# Nanobody substitutions against a putative DNA-binding protein

The target is a putative DNA-binding protein from Rhodobacterales, possibly one domain of it.

Target sequence: MDTVDTVVGRRIRARRSALGLSQAELGRAVGVRFQQVQKYESGANRVSASRLWAIAEVLDVHISHFFEGIQAPDSGVIDGSDAPVDRLMFLQDRDSVEMVEIYSSLPPAQKRAVLAFVRTMAVDTQMSGEKVPG

Starting nanobody, numbered sequentially along the chain: EVQLVESGGGLVQPGGSLRLSCTTSTSIAIFRTLGWYRQAPGKQRELVASITRSDSTNYADSMKGRFTISRDNARNTVFLEMNNLTTEDTAVYYCNAEPWPYGYDAEDYWGQGTQVTVSS

Predicted starting complex, target first:
């Protein structure tokens, strides 16, 4: 089973190699010797958050690239009966975010009209999701 | 150690075009920002265009629409395409590379410059 440090290190190495950078060149850009880069890439040393941020910028990736597909350490750490741990997960839905933004900008009378309409729909059934294109 | 070598300058008539190239001795990925500056006789050096690691570009106002900066990571080269040149574009053009603030390089790197002369 790979550790987070091992996965992050492997992804640093893969992206660095894809860009044609040597370990020494990466080290120069982020302020460490190439031996430290070697240890980061093998997972032998942990990478501090600030160092990983610098590495992400030099490698032209978002910092989340290094963590894609890794299970969150505390998945289900929230009291996990059917508690709505995901009350904020609607923020990952573009249609939901857009709806909230539009609603927030409406005058009070229009807000009330929208709420009345949505309440009527909610009594009938869950709103069907519309997938956001592309 | 880090060397920037410009090429592509020369004499051109007004309305003409030139493409400048700057090749680095290292990977261009070790620089935060690559750019072109110019200095006309008797004037201060001024920014022409710059490009970041993520391809975000910036142009001086007088160059908008006429000049295009780009880069080729595989060849460690940054380009400046200059169109609709006027005599006011006559200057020495310098390649510039800004290191990342996280590293141990303290100063920008500069090329020796390439002359662009626009005259009829």
């Amino acid at each position: 089973m790979d550790t987070v440090d091992t996965v992050v290190g492997r992804r640093i190495r893969a992206r660095r190699s894809a860009l044609g950078l040597s370990q020494a060149e990466l080290g120069r850009a982020v302020g460490v010797r190439f031996q430290q880069v070697q240890k980061y890439e093998s997972g032998a040393n942990r990478v501090s958050a600030s160092r990983l941020w610098a590495i992400a910028e030099v490698l032209d990736v978002h910092i989340s690239h290094f963590f894609e597909g890794i299970q969150a350490p505390d998945s289900g750490v929230i009291d996990g009966s059917d508690a709505p741990v995901d009350r904020l997960m609607f923020l990952q839905d573009r249609d939901s975010v857009e709806m909230v933004e539009i609603y927030s900008s409406l005058p009070p009378a229009q807000k009330r009209a929208v709420l009345a309409f949505v309440r009527t729909m909610a009594v009938d059934t869950q709103m069907s999701g519309e997938k956001v294109p592309g | 150690e880090v060397q920037l070598v410009e090429s592509g300058g020369g004499l051109v008539q007004p309305g003409g075009s030139l493409r400048l190239s700057c090749t680095t001795s290292t990977s261009i990925a070790i620089f935060r920002t690559l750019g072109w500056y110019r200095q006309a006789p008797g004037k201060q050096r001024e920014l022409v265009a710059s490009i970041t690691r993520s391809d975000s570009t910036n142009y001086a106002d007088s160059m908008k629409g006429r000049f295009t900066i780009s880069r080729d990571n595989a060849r460690n080269t940054v380009f400046l395409e200059m169109n609709n040149l006027t005599t006011e574009d006559t200057a020495v053009y310098y390649c510039n590379a800004e290191p990342w603030p996280y590293g141990y390089d303290a100063e920008d790197y500069w090329g020796q410059g390439t002359q662009v002369t626009v005259s009829s």

All structures here are computed, and every outcome comes from a prediction about the interface rather than a measurement.

## CDR1 and the target helix around Glu25

Does changing the binder's isoleucine 30 to glutamine reduce its hold on the target?

Yes, the predicted hold is greatly reduced. Ile30 rests against target Glu25, whereas the variant cannot be placed reliably on the target. A polar amide may be a poor replacement for this nonpolar packing. The starting design remains the current lead.

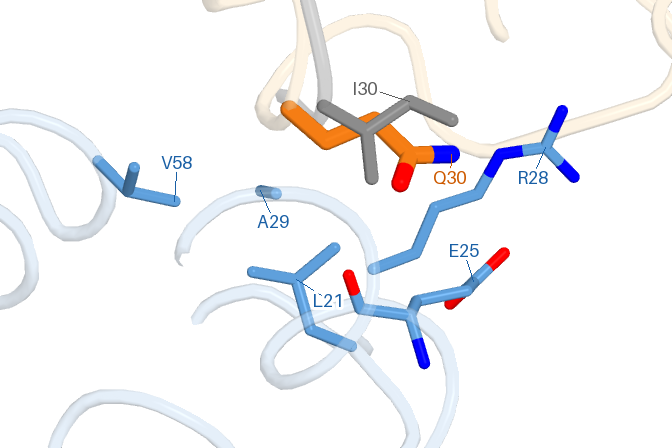
Isoleucine 30 (gray) to glutamine (orange), overlaid on the earlier pose, with target Leu21, Glu25 and Ala29 in blue. Only one of the repeated predictions is pictured each time, with dashes for its possible hydrogen bonds; some don't hold up in repeat predictions, and the text doesn't count them.

Is the threonine 26 to isoleucine variant worth synthesizing for tighter binding?

Yes, likely so: predicted binding improves. Thr26 only grazes target Glu25, while Ile26 lies against target Arg28. Arginine's long carbon stem may suit a hydrophobic neighbor. This variant becomes the current lead.

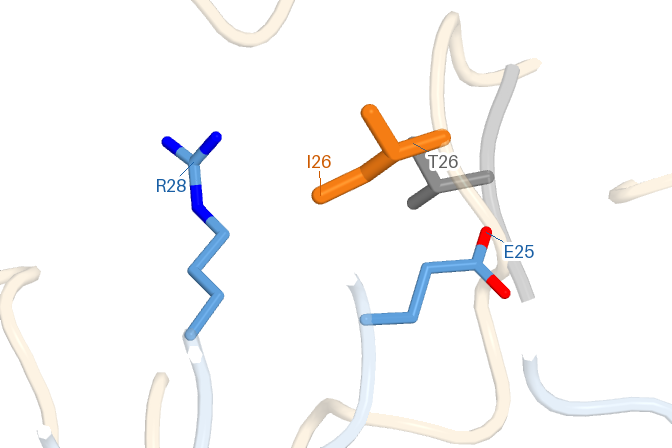
Threonine 26 to isoleucine, with target Glu25 and Arg28.

## CDR2 and CDR3

Which way does affinity move with arginine 53 to glycine?

Predicted affinity stays about where it is. Arg53 contacts target Leu19 and hydrogen-bonds to the backbone of target Val58; Gly53 merely brushes target Asp60. The arginine's contacts apparently bring little net benefit. The substitution is not kept.

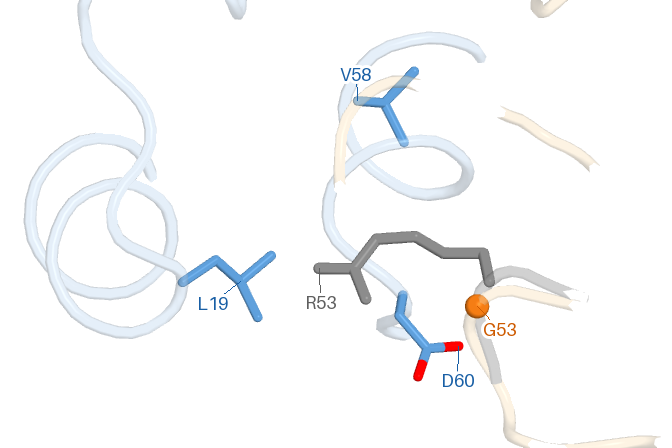
Arginine 53 to glycine, with target Leu19, Val58 and Asp60.

Does pairing arginine 53 to glutamate with tyrosine 104 to valine improve binding, or is it a liability?

It is a large predicted liability, and neither is kept. In the current lead, Arg53 meets target Leu19 and Val58, while Tyr104 covers target Arg28, Gly31 and Val32 and hydrogen-bonds to the backbone there. The variant has no dependable bound position. Glutamate might repel target Asp60, and valine lacks tyrosine's reach, but this trial cannot divide the blame.

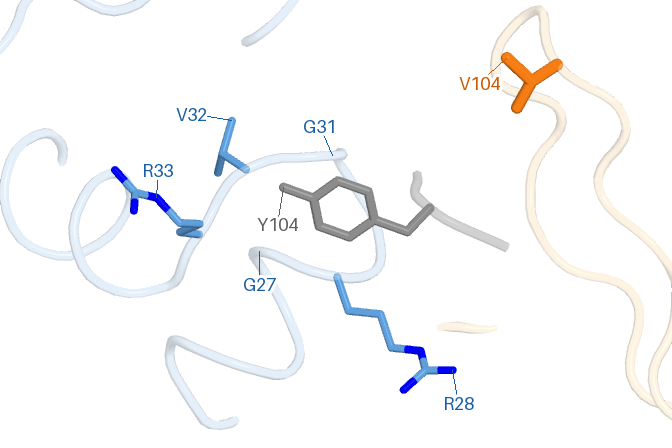
Tyrosine 104 to valine, overlaid on the earlier pose, with target Arg28, Gly31 and Val32.

In which direction does tryptophan 100 to phenylalanine push binding?

Upward, by prediction. Both rings sit against target Glu57 and Val58, but binder Arg32 now gains a salt bridge to Glu57. The smaller ring may preserve the packing while letting those charges meet. Phe100 joins Ile26 in the current lead.

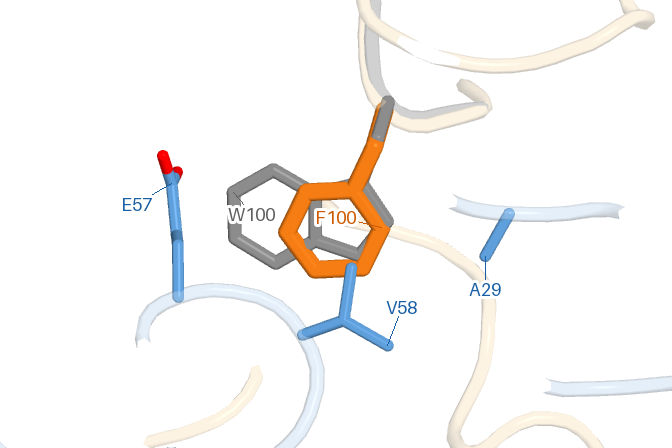
Tryptophan 100 to phenylalanine, with target Ala29, Glu57 and Val58.

## Around target Arg28

Does isoleucine 26 to glutamate loosen the binder's grip?

Yes, the modelled grip weakens, so Ile26 stays. Glu26 trades packing against target Arg28 for a salt bridge, but also approaches the like charge of target Glu25. Binder Asp105 loses its own bridge to Arg28, and binder Tyr104 loses its packing and backbone hydrogen bond there. The new charge pair seems to cost more than it supplies.

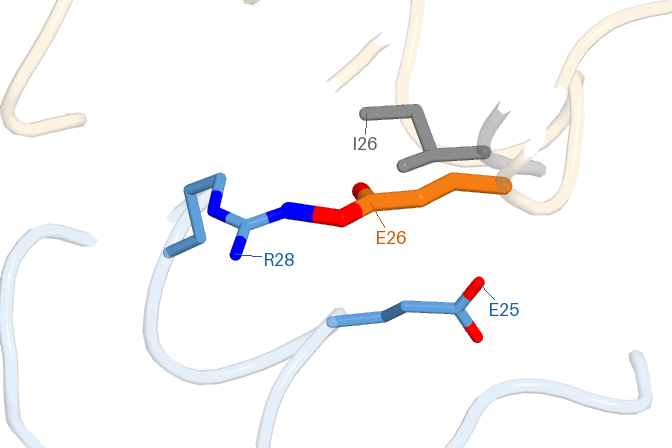
Isoleucine 26 to glutamate, with target Glu25 and Arg28.

If tighter binding is the goal, is tyrosine 104 to alanine worth making?

No, it is predicted to bind far worse. Tyr104 spans target Arg28, Gly31 and Val32 and hydrogen-bonds to the target backbone at Arg28, Val32 and Arg33. Alanine retains only a glancing contact with Arg28. Made alone, this substitution points to the tyrosine as an anchor, and Tyr104 stays.

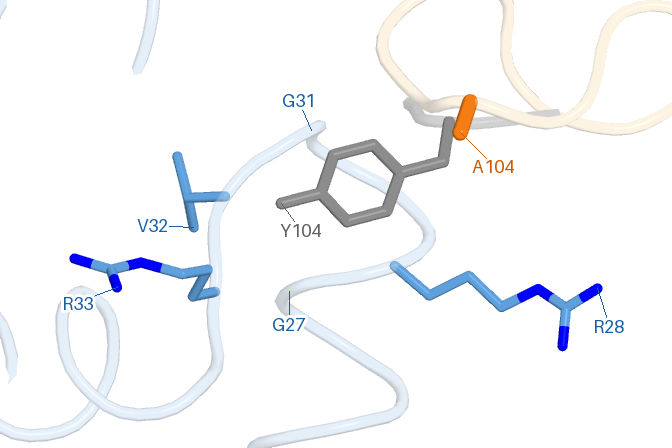
Tyrosine 104 to alanine, with target Arg28, Gly31, Val32 and Arg33.

## CDR1 and CDR3 across the target helices

Where does affinity go with isoleucine 30 to histidine plus tyrosine 102 to isoleucine?

Sharply downward in the prediction, so neither is adopted. Ile30 nestles among target Leu21, Glu25 and Ala29. Tyr102 lies against target Val30, Ala54 and Glu57, hydrogen-bonding to the last. The variant's placement is too uncertain to show new contacts, and either substitution could be responsible.

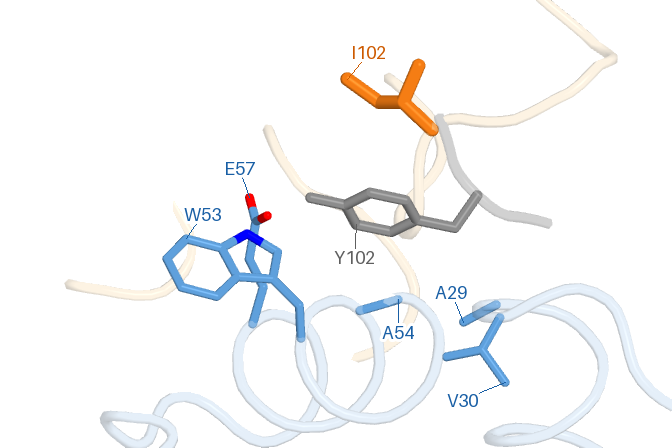
Tyrosine 102 to isoleucine, overlaid on the earlier pose, with target Val30, Ala54 and Glu57.

Do serine 27 to glycine and isoleucine 30 to tyrosine together help binding or hinder it?

They hinder predicted binding severely and are dropped. Ser27's backbone hydrogen bond to target Glu25 gives way to a faint contact. Tyr30 keeps target Glu25 and Ala29 but exchanges Leu21 for packing and a hydrogen bond with Arg28. Binder Tyr104 also loses its bond to the backbone of target Arg33. Glycine's flexibility, tyrosine's bulk or both may disturb the fit.

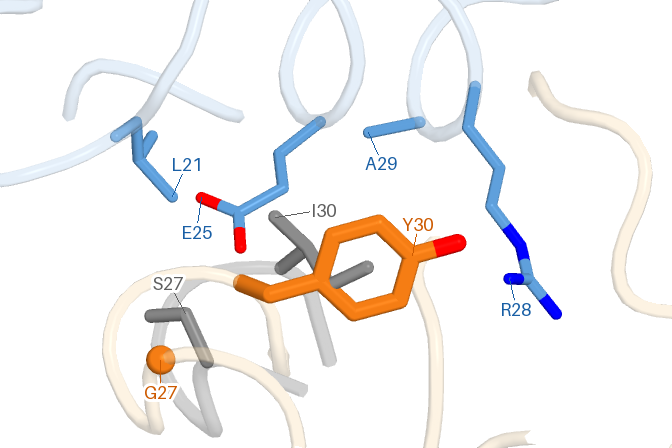
Serine 27 to glycine and isoleucine 30 to tyrosine, with target Leu21, Glu25, Arg28 and Ala29.

Which way do arginine 32 to tyrosine and tyrosine 102 to threonine push binding?

Predicted binding falls steeply, and the current lead stands. Arg32 forms a salt bridge with target Glu57, and Tyr102 offers that residue packing and a hydrogen bond. No trustworthy arrangement emerges for the variant. Removing both partners of Glu57 is a plausible cause, though their shares are unknown.

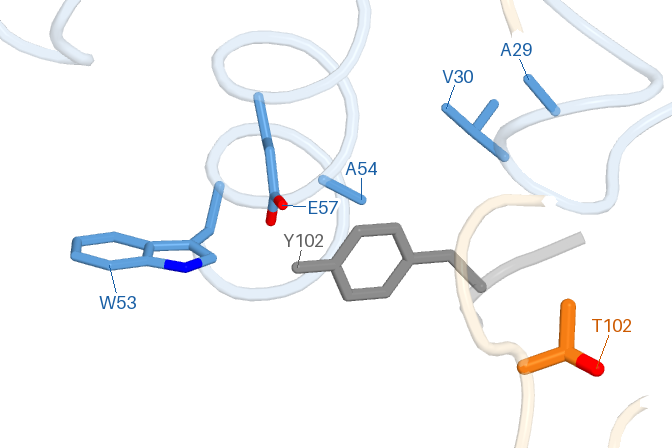
Tyrosine 102 to threonine, overlaid on the earlier pose, with target Val30, Ala54 and Glu57.

## Near target Glu57 and Asp60

Does arginine 53 to serine, combined with glutamate 98 to lysine, reduce the binder's hold?

No, the predicted hold becomes firmer, and both enter the current lead. Ser53 gives up the hydrogen bond to the backbone of target Val58 and just skims target Glu57 and Asp60. Neither Glu98 nor Lys98 touches the target consistently. Elsewhere, binder Glu1 gains a salt bridge with target Arg28, while binder Ile30 leaves target Leu21. These contacts do not clearly explain the gain or credit either substitution.

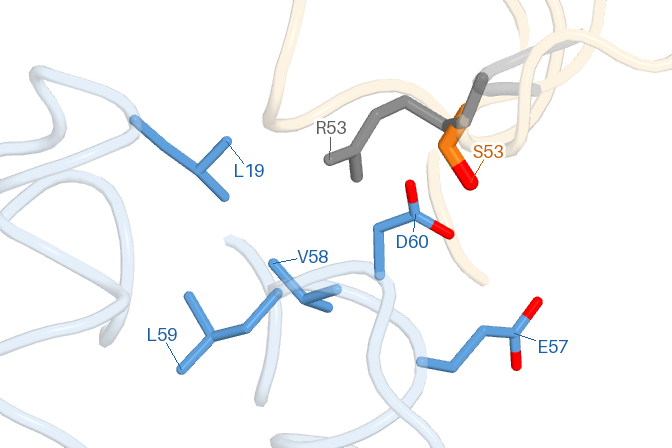
Arginine 53 to serine, with target Glu57, Val58 and Asp60.

Is a variant with serine 53 to arginine and phenylalanine 100 to tryptophan worth synthesizing for tighter binding?

No, it is expected to bind far worse, so neither reversal is kept. Arg53 replaces serine's light contacts with packing against target Leu19 and Asp60, and Trp100 meets target Glu57 and Val58 as Phe100 does. Binder Ile30 exchanges target Ala29 for Leu21, and binder Arg32 loses its bridge to Glu57. That loss may contribute, but this trial isolates neither substitution.

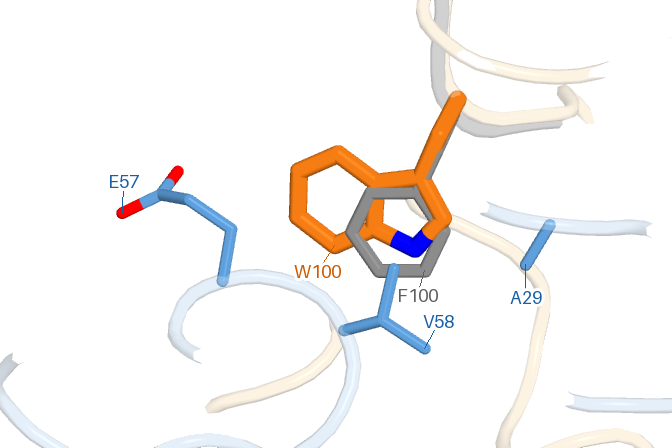
Phenylalanine 100 to tryptophan, with target Ala29, Glu57 and Val58.

## The CDR3 aromatics and neighboring CDR1

How does affinity move with tyrosine 104 to arginine?

Computed affinity moves downward, so Tyr104 is retained. Arg104 scarcely reaches target Arg28 and loses tyrosine's packing and hydrogen bonds along the adjoining loop. Binder Glu1 also loses its bridge to Arg28. Length apparently cannot replace the ring, and a positive charge may sit poorly near target Arg28 and Arg33.

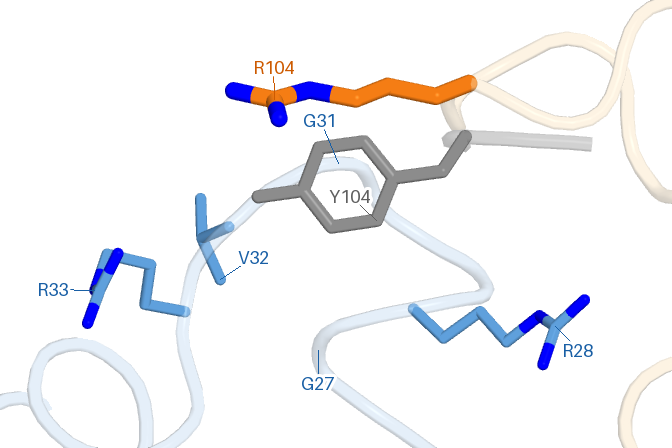
Tyrosine 104 to arginine, with target Arg28, Gly31, Val32 and Arg33.

Is tyrosine 102 to glycine an improvement or a liability?

It is a predicted liability and is not adopted. Packing against target Val30, Ala54 and Glu57 and the hydrogen bond to Glu57 give way to slight contact with target Val30 and Gly31. Binder Gly103 also loses its backbone hydrogen bond to target Ala29, suggesting that Tyr102 helps position the loop.

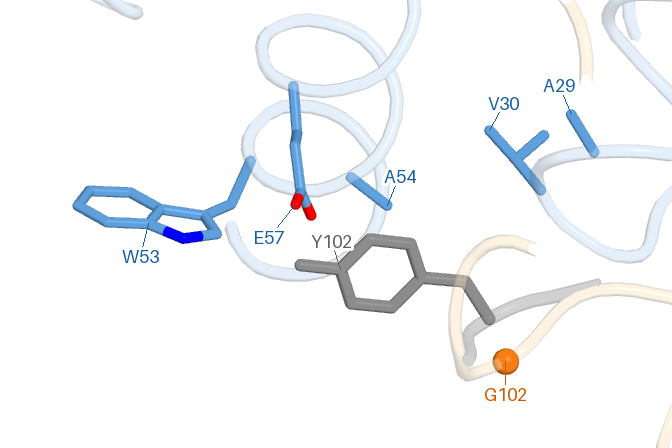
Tyrosine 102 to glycine, with target Ala29, Val30, Ala54 and Glu57.

In which direction is binding pushed by changing the binder's alanine 29 to leucine and phenylalanine 100 to tryptophan?

Neither way; predicted binding is about the same, and the current lead is unchanged. Leu29 keeps alanine's contact with target Leu21 and adds Leu19. Trp100 still meets target Glu57 and Val58, but binder Arg32 loses its bridge to Glu57, and binder Tyr104 its bond to the backbone of target Val32. Leucine's extra packing may offset these losses, though it is not tested alone.

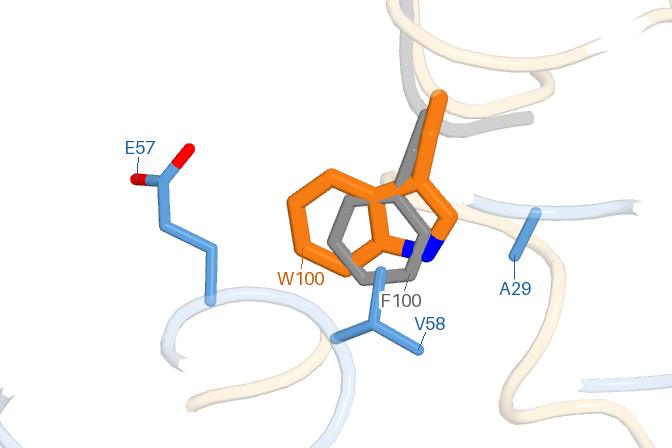
Phenylalanine 100 to tryptophan, with target Ala29, Glu57 and Val58.

## The whole interface

The best design carries threonine 26 to isoleucine, arginine 53 to serine, glutamate 98 to lysine and tryptophan 100 to phenylalanine. It is predicted to bind far better than the start, with a confidently modelled interface.

Final sequence: EVQLVESGGGLVQPGGSLRLSCTTSISIAIFRTLGWYRQAPGKQRELVASITSSDSTNYADSMKGRFTISRDNARNTVFLEMNNLTTEDTAVYYCNAKPFPYGYDAEDYWGQGTQVTVSS

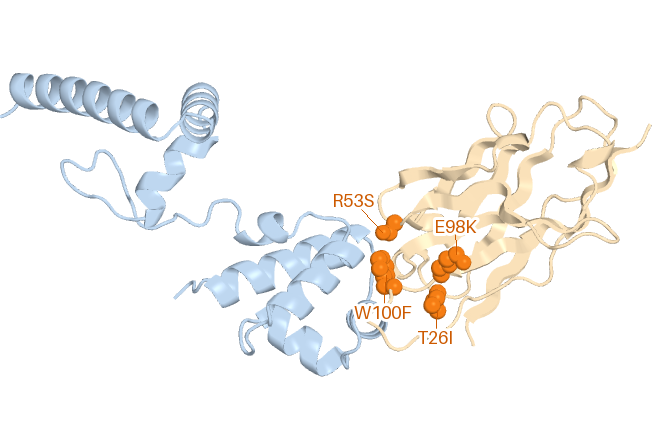
The final complex, with the target pale blue, the binder pale orange and side chains that differ from the start as orange spheres.

The predictions favor an aromatic CDR3: Tyr104 against target Arg28 and the following loop, Tyr102 against target Val30, Ala54 and Glu57, and phenylalanine over tryptophan at position 100, where it accompanies binder Arg32's salt bridge to Glu57. In CDR1 they favor branched, nonpolar isoleucine at positions 26 and 30. Binder position 53 can be small, and serine there is favored together with Lys98.

They disfavor shrinking either CDR3 tyrosine, placing arginine at 104, or putting glutamate at 26 beside target Glu25. At binder position 30, glutamine fares poorly alone, as do histidine and tyrosine in paired substitutions. Around target Arg28, already engaged by binder Tyr104, Asp105 and Tyr109, they favor preserving the existing network over adding a contact that disrupts it.